Q: What surface does this minibinder cover on its target, an OmpH family outer membrane protein from Oceanospirillaceae?

The target sequence is: MNLKTILAMILAVCFSFNANAEKIAVLGVQQALLESDAAASFRSKLKSEFSKDEKKILDLEKQVKSAREKLAKNQGVVSADEFKQQSIQFQKLVAEYQRASKTALQKKMEREQAFLKEMKPLLDKVIRDLIKKKGYDLVINKQAVLFNKHALDITPEVVELLNKQ

The 65-residue starting binder is: EDFFDDDFSFMRLLGYYEDSDGNRVRVYYFIRQLDDGSWELIIQIILTTPDGDSWTEVIRIPLDQ

In silico complex, binder last:
Amino acid sequence: MNLKTILAMILAVCFSFNANAEKIAVLGVQQALLESDAAASFRSKLKSEFSKDEKKILDLEKQVKSAREKLAKNQGVVSADEFKQQSIQFQKLVAEYQRASKTALQKKMEREQAFLKEMKPLLDKVIRDLIKKKGYDLVINKQAVLFNKHALDITPEVVELLNKQ
Amino acid sequence: EDFFDDDFSFMRLLGYYEDSDGNRVRVYYFIRQLDDGSWELIIQIILTTPDGDSWTEVIRIPLDQ
């Protein structure tokens, strides 16, 4: 075996290794869900369900501000007994504002968790089917990526597939 | 086994910026619960170039319970 034959065999091996590049994708899982039609419908439903609560909370905030201003204006002007009564009313308004805000937030979080529970299996299926169909060897969460080329990002395709469910 | 953390949370868009070179910055956030029961705010910043390539930064901010 001569030197030219050995060199040709080495070059052929090097070219063979270059032919088997890994197929890598980047996926924003939460971004895909956020951009889905189901999430848009959920946000619209949530806005409608809580619109009355939000109006009440905004009105309470206005009343709290007005009551604070009234206390500031009347300090040293009204009787001590009247100032005490205004202070009690202010504290009651603050308590109601805080209670209404916490109650609305807790209900929203419950609706969001129920939505996520419903969507998780659909999103899992879409991702598994896409990995199998495309033959990805590695899928990296976008949160773990510093930089990626556009061609690696499968987020839009997951959104499209999720919308077909 | 699924692809999600146990504390998978609903992400929201906080802000959007486009500079004079056509780069687009999207700022997302969500809140997650850690294993010890404490809460963490996650801010995800995605810069997308005019060609569609992207850079991602994640900032993790502890929250009081």

A: It covers a helical surface of hydrophobic and charged side chains, plus a neighbouring loop. The binder's N-terminal loop lays F3, F4, F8 and F10 against target residues including V29, L33, L116, L123 and I127. Its fourth strand forms backbone hydrogen bonds with target L146 and N148. These structures and all effects on binding are computed, so they are plausible estimates rather than measurements.

Q: What does the first trial, F10E/R12Y/F30R/W55Y, do?

A: It is predicted to destabilize the complex greatly, leaving no reliable pose. Binder F10 originally rests on target A39, F115 and L116, and R12 pairs with target E112. Putting a charge in that hydrophobic patch and removing the salt bridge could both be costly, though neither is tested alone.

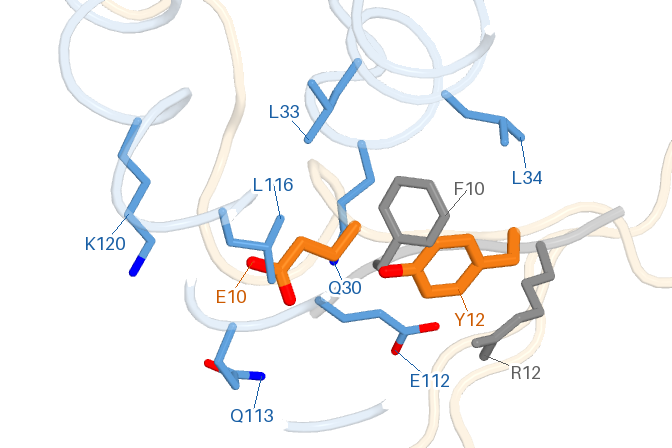
F10E/R12Y is overlaid on the earlier pose near target L33, E112 and L116, with old side chains gray, new ones orange and target residues blue. Here and below, any dashes link polar atoms that lie close in one sampled model; a bond that most other predictions lack is treated as absent in the text.

Q: What about F10M/Y28W/Q44A/I46T?

A: This comes out far behind in the prediction, with no dependable placement. Alanine cannot keep binder Q44's hydrogen bond to target Q143, and threonine offers target K142 less hydrocarbon than I46 does. Reshaping the two aromatic positions may also matter.

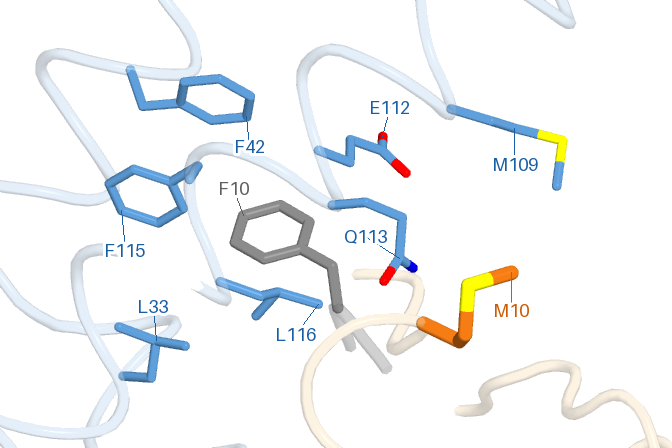
F10M is overlaid on the earlier pose among target L33, F115 and L116.

Q: And R12H alone?

A: It is predicted to improve binding, and becomes the working design. On the first strand, a salt bridge to target E112 gives way to a hydrogen bond. Binder D2, F10 and W39 gain contacts with target D124, F42 and M109 respectively, while F3 loses target I131. The shorter histidine may let its surroundings settle closer.

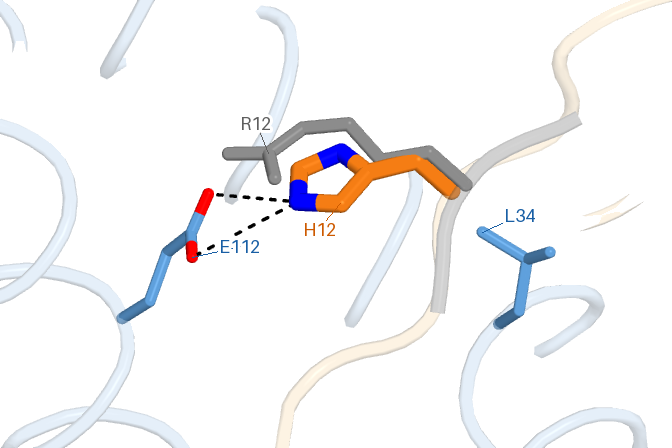
R12H is shown with target L34 and E112.

Q: How does D2S/F4Y/T49D fare on top of that?

A: The trio is predicted to be helpful and is carried forward. In the binder's loop, Y4 still lies against target V29, K120 and L123 and adds a hydrogen bond to the K120 backbone. S2 removes a negative charge beside target D124, while D49 makes no lasting contact. Either loop substitution could explain the gain.

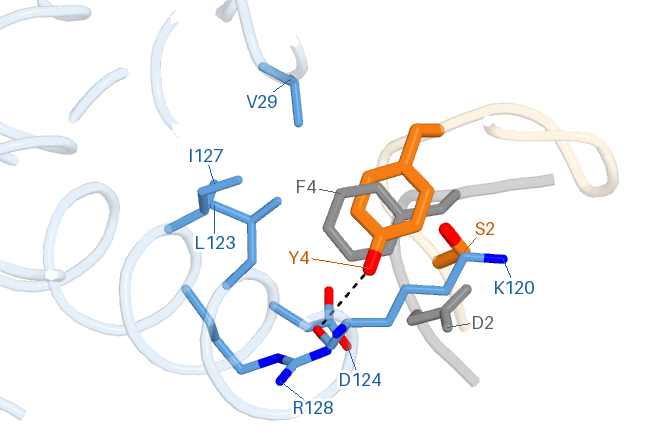
F4Y and D2S appear beside target V29, K120, L123 and D124.

Q: What happens with S9G/R24Q/Q44E?

A: Binding is predicted to be severely impaired, and the pose becomes uncertain. Binder S9 bonds to target Q30 through its backbone, which glycine retains but could loosen. Q44, on the third strand, bonds to target Q31 and Q143, and glutamate lacks its hydrogen-bond donor. R24 has no regular target partner.

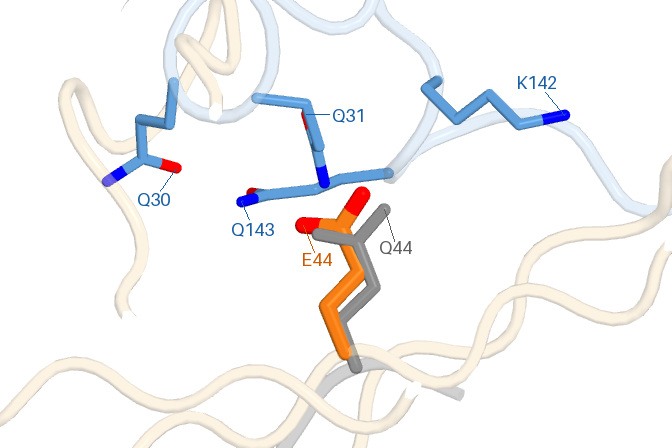
Q44E is overlaid on the earlier pose near target Q31 and Q143.

Q: And F3L/L13Q/F30W/S54R?

A: That set is predicted to be very harmful. Binder R54 keeps the backbone bond to target N148 and gains bonds to target H150 and D153, but it puts a positive charge beside target K142, formerly serine's hydrogen-bond partner. L3 loses target D124, and Q44 loses its bond to target Q143. The repulsion and losses may outweigh the new bonds.

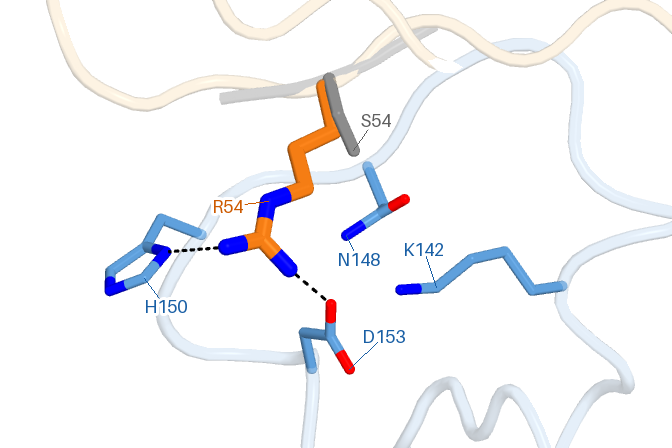
S54R is shown among target K142, N148, H150 and D153.

Q: How about M11K/I31R/D51N?

A: It falls far behind the working design in the prediction, without a trustworthy pose. Binder M11 lies against target Q30 and Q31, and binder I31 against target M109, so two hydrophobic contact residues become charged, a plausible penalty. D51 only grazes target H150.

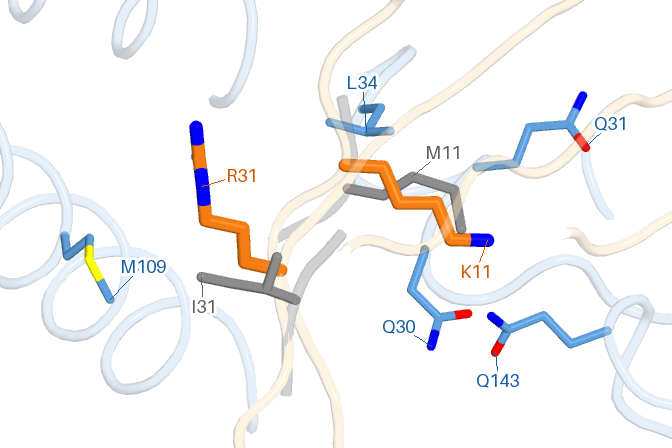
M11K and I31R appear with target Q30, Q31 and M109.

Q: What does Q44E do by itself?

A: It is predicted to impair binding. Binder E44 keeps the hydrogen bond to target Q143 but loses the one to target Q31. An amide, which both donates and accepts, seems better suited between these glutamines. The setback is smaller than with S9G/R24Q/Q44E, suggesting that the other two together add to the cost there.

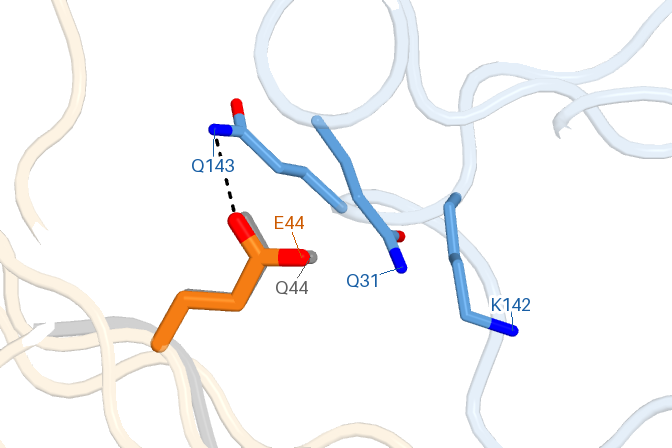
Q44E is shown with target Q31, K142 and Q143.

Q: What comes of F8Y/V27I/Y28E/V58P?

A: The combination is predicted to stabilize the complex, and all four enter the working design. Binder position 8 leaves target V29, L116, K120 and L123 and hydrogen-bonds to target Q143, while S2, F3 and Y4 gain contacts, suggesting a rearranged loop. E28 still touches target L34 but sits near the like-charged target E35. P58 gives up valine's contact with target Q143, and I27 has no steady partner. The net gain need not mean that each substitution helps.

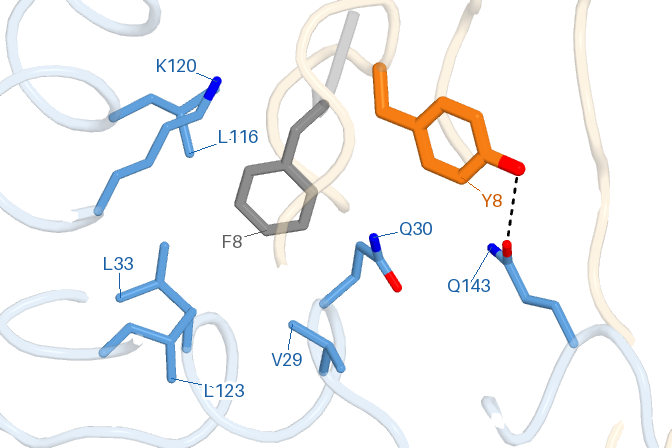
F8Y appears among target V29, Q30, L116 and Q143.

Q: And F10Y/Q44M/I46V/D53W?

A: This is predicted to be strongly destabilizing, and no clear pose emerges. Tyrosine brings a hydroxyl to binder F10's largely hydrophobic site around target L33, F115 and L116. Methionine and tryptophan replace polar residues that bond to target Q143 and the H150 backbone, and valine shortens the side chain against target K142. Their separate costs are unknown.

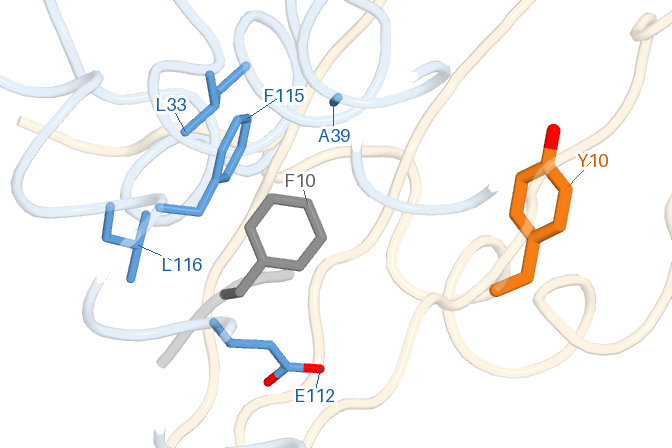
F10Y is overlaid on the earlier pose near target L33, F115 and L116.

Q: What is the effect of S2A?

A: It is predicted to impair binding sharply, leaving the binder's placement unresolved. Binder S2 touches target K120 and hydrogen-bonds to target D124. Alanine lacks only the hydroxyl, so that bond may pin down the start of the loop.

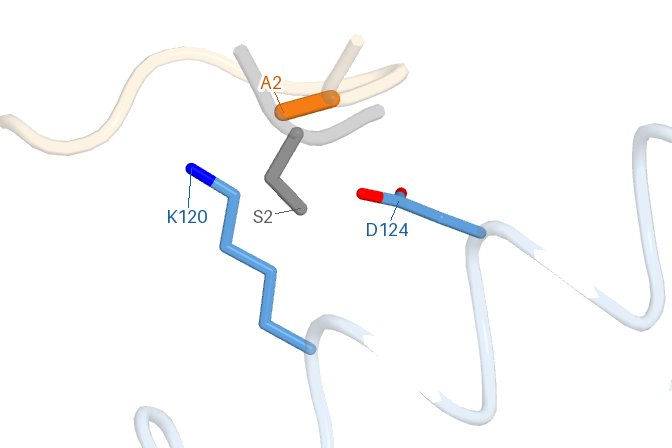
S2A is shown beside target K120 and D124.

Q: How does Y4F/F30M/I31V/G52Q compare?

A: It comes out far behind, with no reliable predicted pose. Binder Y4 is by now nestled among target V29, Q30, L33, L116, K120 and L123, and binder F30 rests on target Q143. Losing the former's hydroxyl or the latter's ring might matter. The other two positions only brush the target, though replacing glycine could strain the binder's backbone.

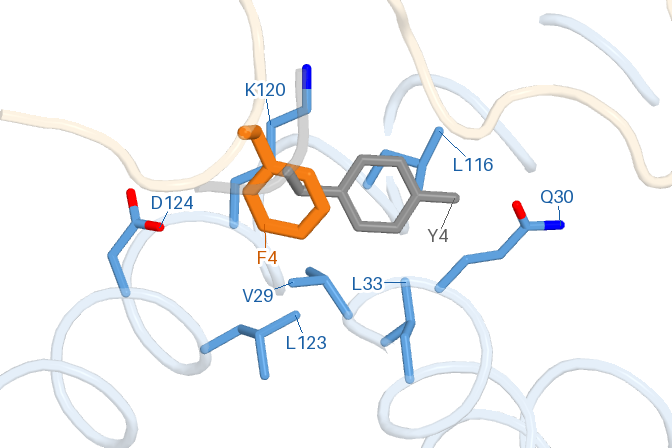
Y4F appears among target V29, L33, L116, K120 and L123.

Q: And D6I?

A: Isoleucine here is predicted to be very harmful, and the pose is again uncertain. Binder D6 forms a salt bridge with target K120. A hydrocarbon side chain cannot supply that attraction, which probably helps hold the loop against the helix.

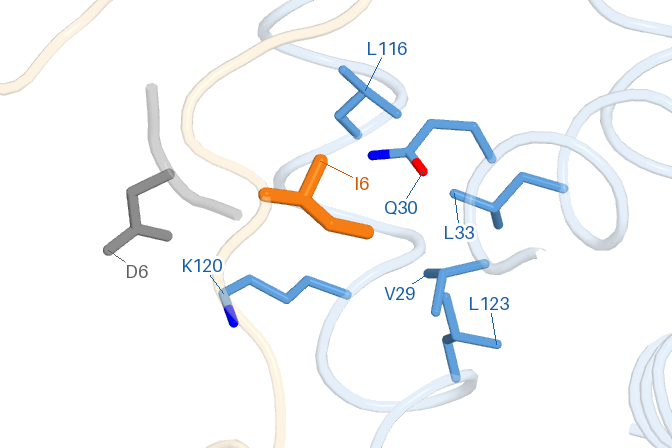
D6I is shown with target V29, L116, K120 and L123.

Q: What about E28Y, which restores the starting residue?

A: It comes out ahead in the prediction and is kept. On the second strand, binder Y28 covers target Q31 as well as L34 and removes the negative charge near target E35. F10 regains target L34, and Q44 its bond to target Q31, although binder R26 loses a salt bridge to target E35. The earlier set containing Y28E thus seems to gain despite that substitution.

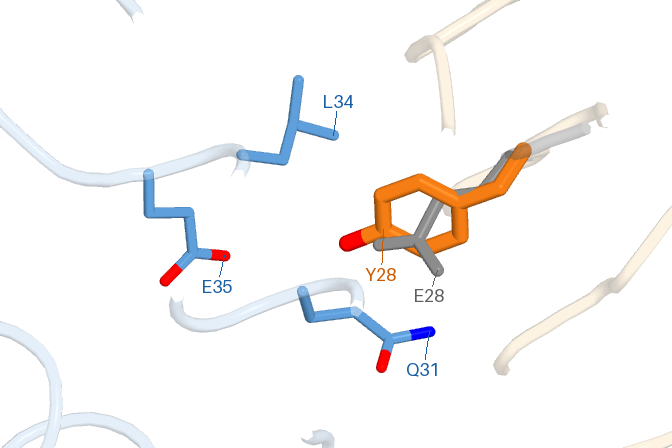
E28Y appears beside target Q31, L34 and E35.

Q: What does D6F/S54T/W55Y do?

A: It is predicted to destabilize the complex markedly. Binder F6 touches target K120 but cannot form the salt bridge. On the fourth strand, T54 keeps its bonds to target N148 but loses the one to target K142, while Y55 still lies on target F147. The lost charge pair echoes D6I, though this trial does not isolate it.

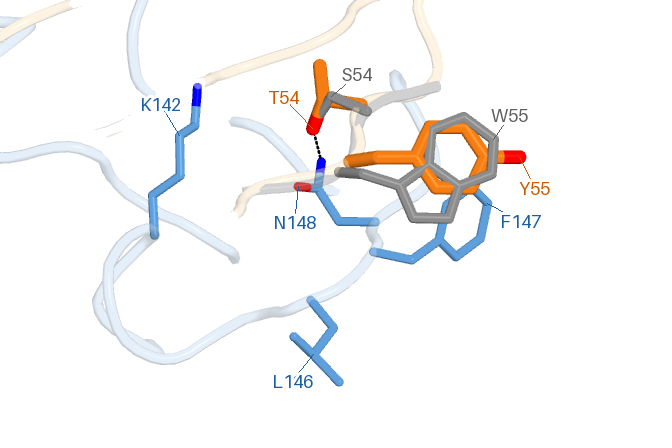
S54T and W55Y are shown with target K142, F147 and N148.

Q: And Y8F?

A: Removing this hydroxyl is predicted to be harmful. Binder F8 keeps target Q30 but no longer reaches target Q143. S2 loses target K120 and F3 loses target V29, although binder S9 and F30 gain contacts with target Q30. This reverses several shifts that accompany F8Y, suggesting that tyrosine supports the rearranged loop.

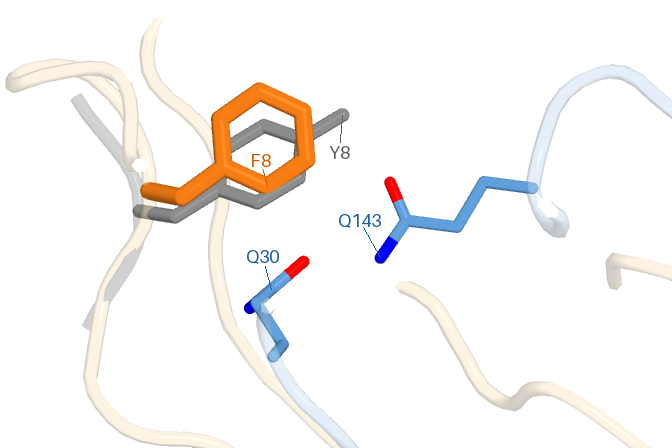
Y8F appears with target Q30 and Q143.

Q: How does F30Y fare?

A: It is predicted to be harmless, with no clear benefit, so the working design keeps F30. On the second strand, packing against target Q143 becomes a hydrogen bond to it. The new bond may only repay the cost of taking the hydroxyl out of water.

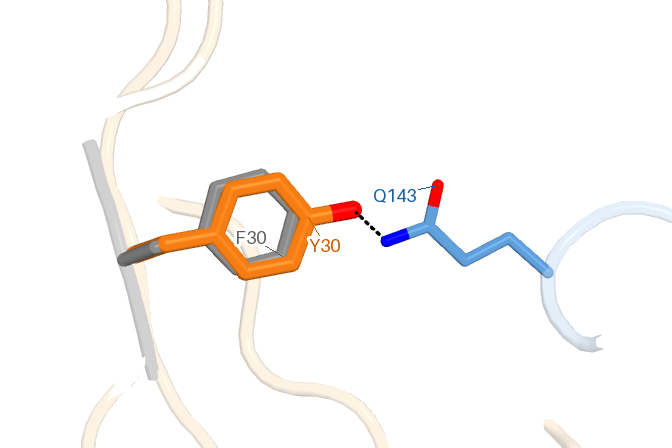
F30Y is shown beside target Q143.

Q: What about S9G alone?

A: Binding is predicted to be greatly impaired, with no dependable pose. Binder S9 now only skims target Q113 and L116, so its contacts do not explain this. Glycine may make the loop too flexible, which would also fit the S9G/R24Q/Q44E result.

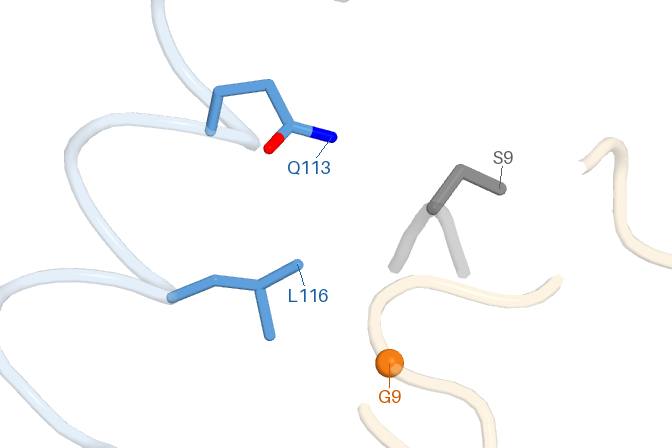
S9G is overlaid on the earlier pose near target Q113 and L116.

Q: Which design is best overall?

A: The working design after E28Y, which carries D2S/F4Y/F8Y/R12H/V27I/T49D/V58P. It comes out far ahead of the start in the prediction, with a confidently modelled interface.

Its sequence is: ESFYDDDYSFMHLLGYYEDSDGNRVRIYYFIRQLDDGSWELIIQIILTDPDGDSWTEPIRIPLDQ

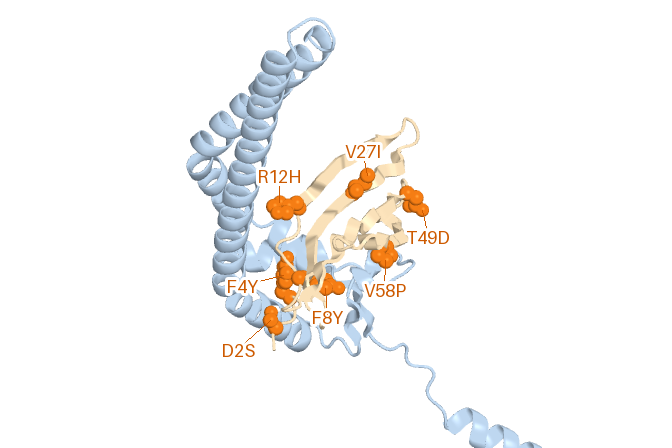
The final complex shows the target in pale blue and the binder in pale orange, with side chains that differ from the start as orange spheres.

Q: So what does this target want from a binder?

A: The predictions favor an aromatic loop over the target's hydrophobic helices, with binder F3, Y4 and F10 supplying much of the packing and a tyrosine at position 8 reaching target Q143. They also favor polar anchors around it: a hydroxyl at position 2 for target D124, an acid at 6 for target K120, and histidine over arginine at 12 for target E112.

On the binder's sheet, they favor tyrosine at 28 against target Q31 and L34, an amide at 44, and either phenylalanine or tyrosine at 30. Binder S54 and T56 pair with the backbone of the target's loop, while W55 rests on target F147 and I46 on target K142, though no single substitution tests these four.

The predictions argue against glycine at binder position 9, acids at 28 or 44, a hydrophobic residue at 6, and losing the hydroxyl at 2 or 8. More tentatively, since the evidence comes from combined substitutions, they disfavor charges at hydrophobic positions 10, 11, 30 and 31, and a positive charge at 54 beside target K142.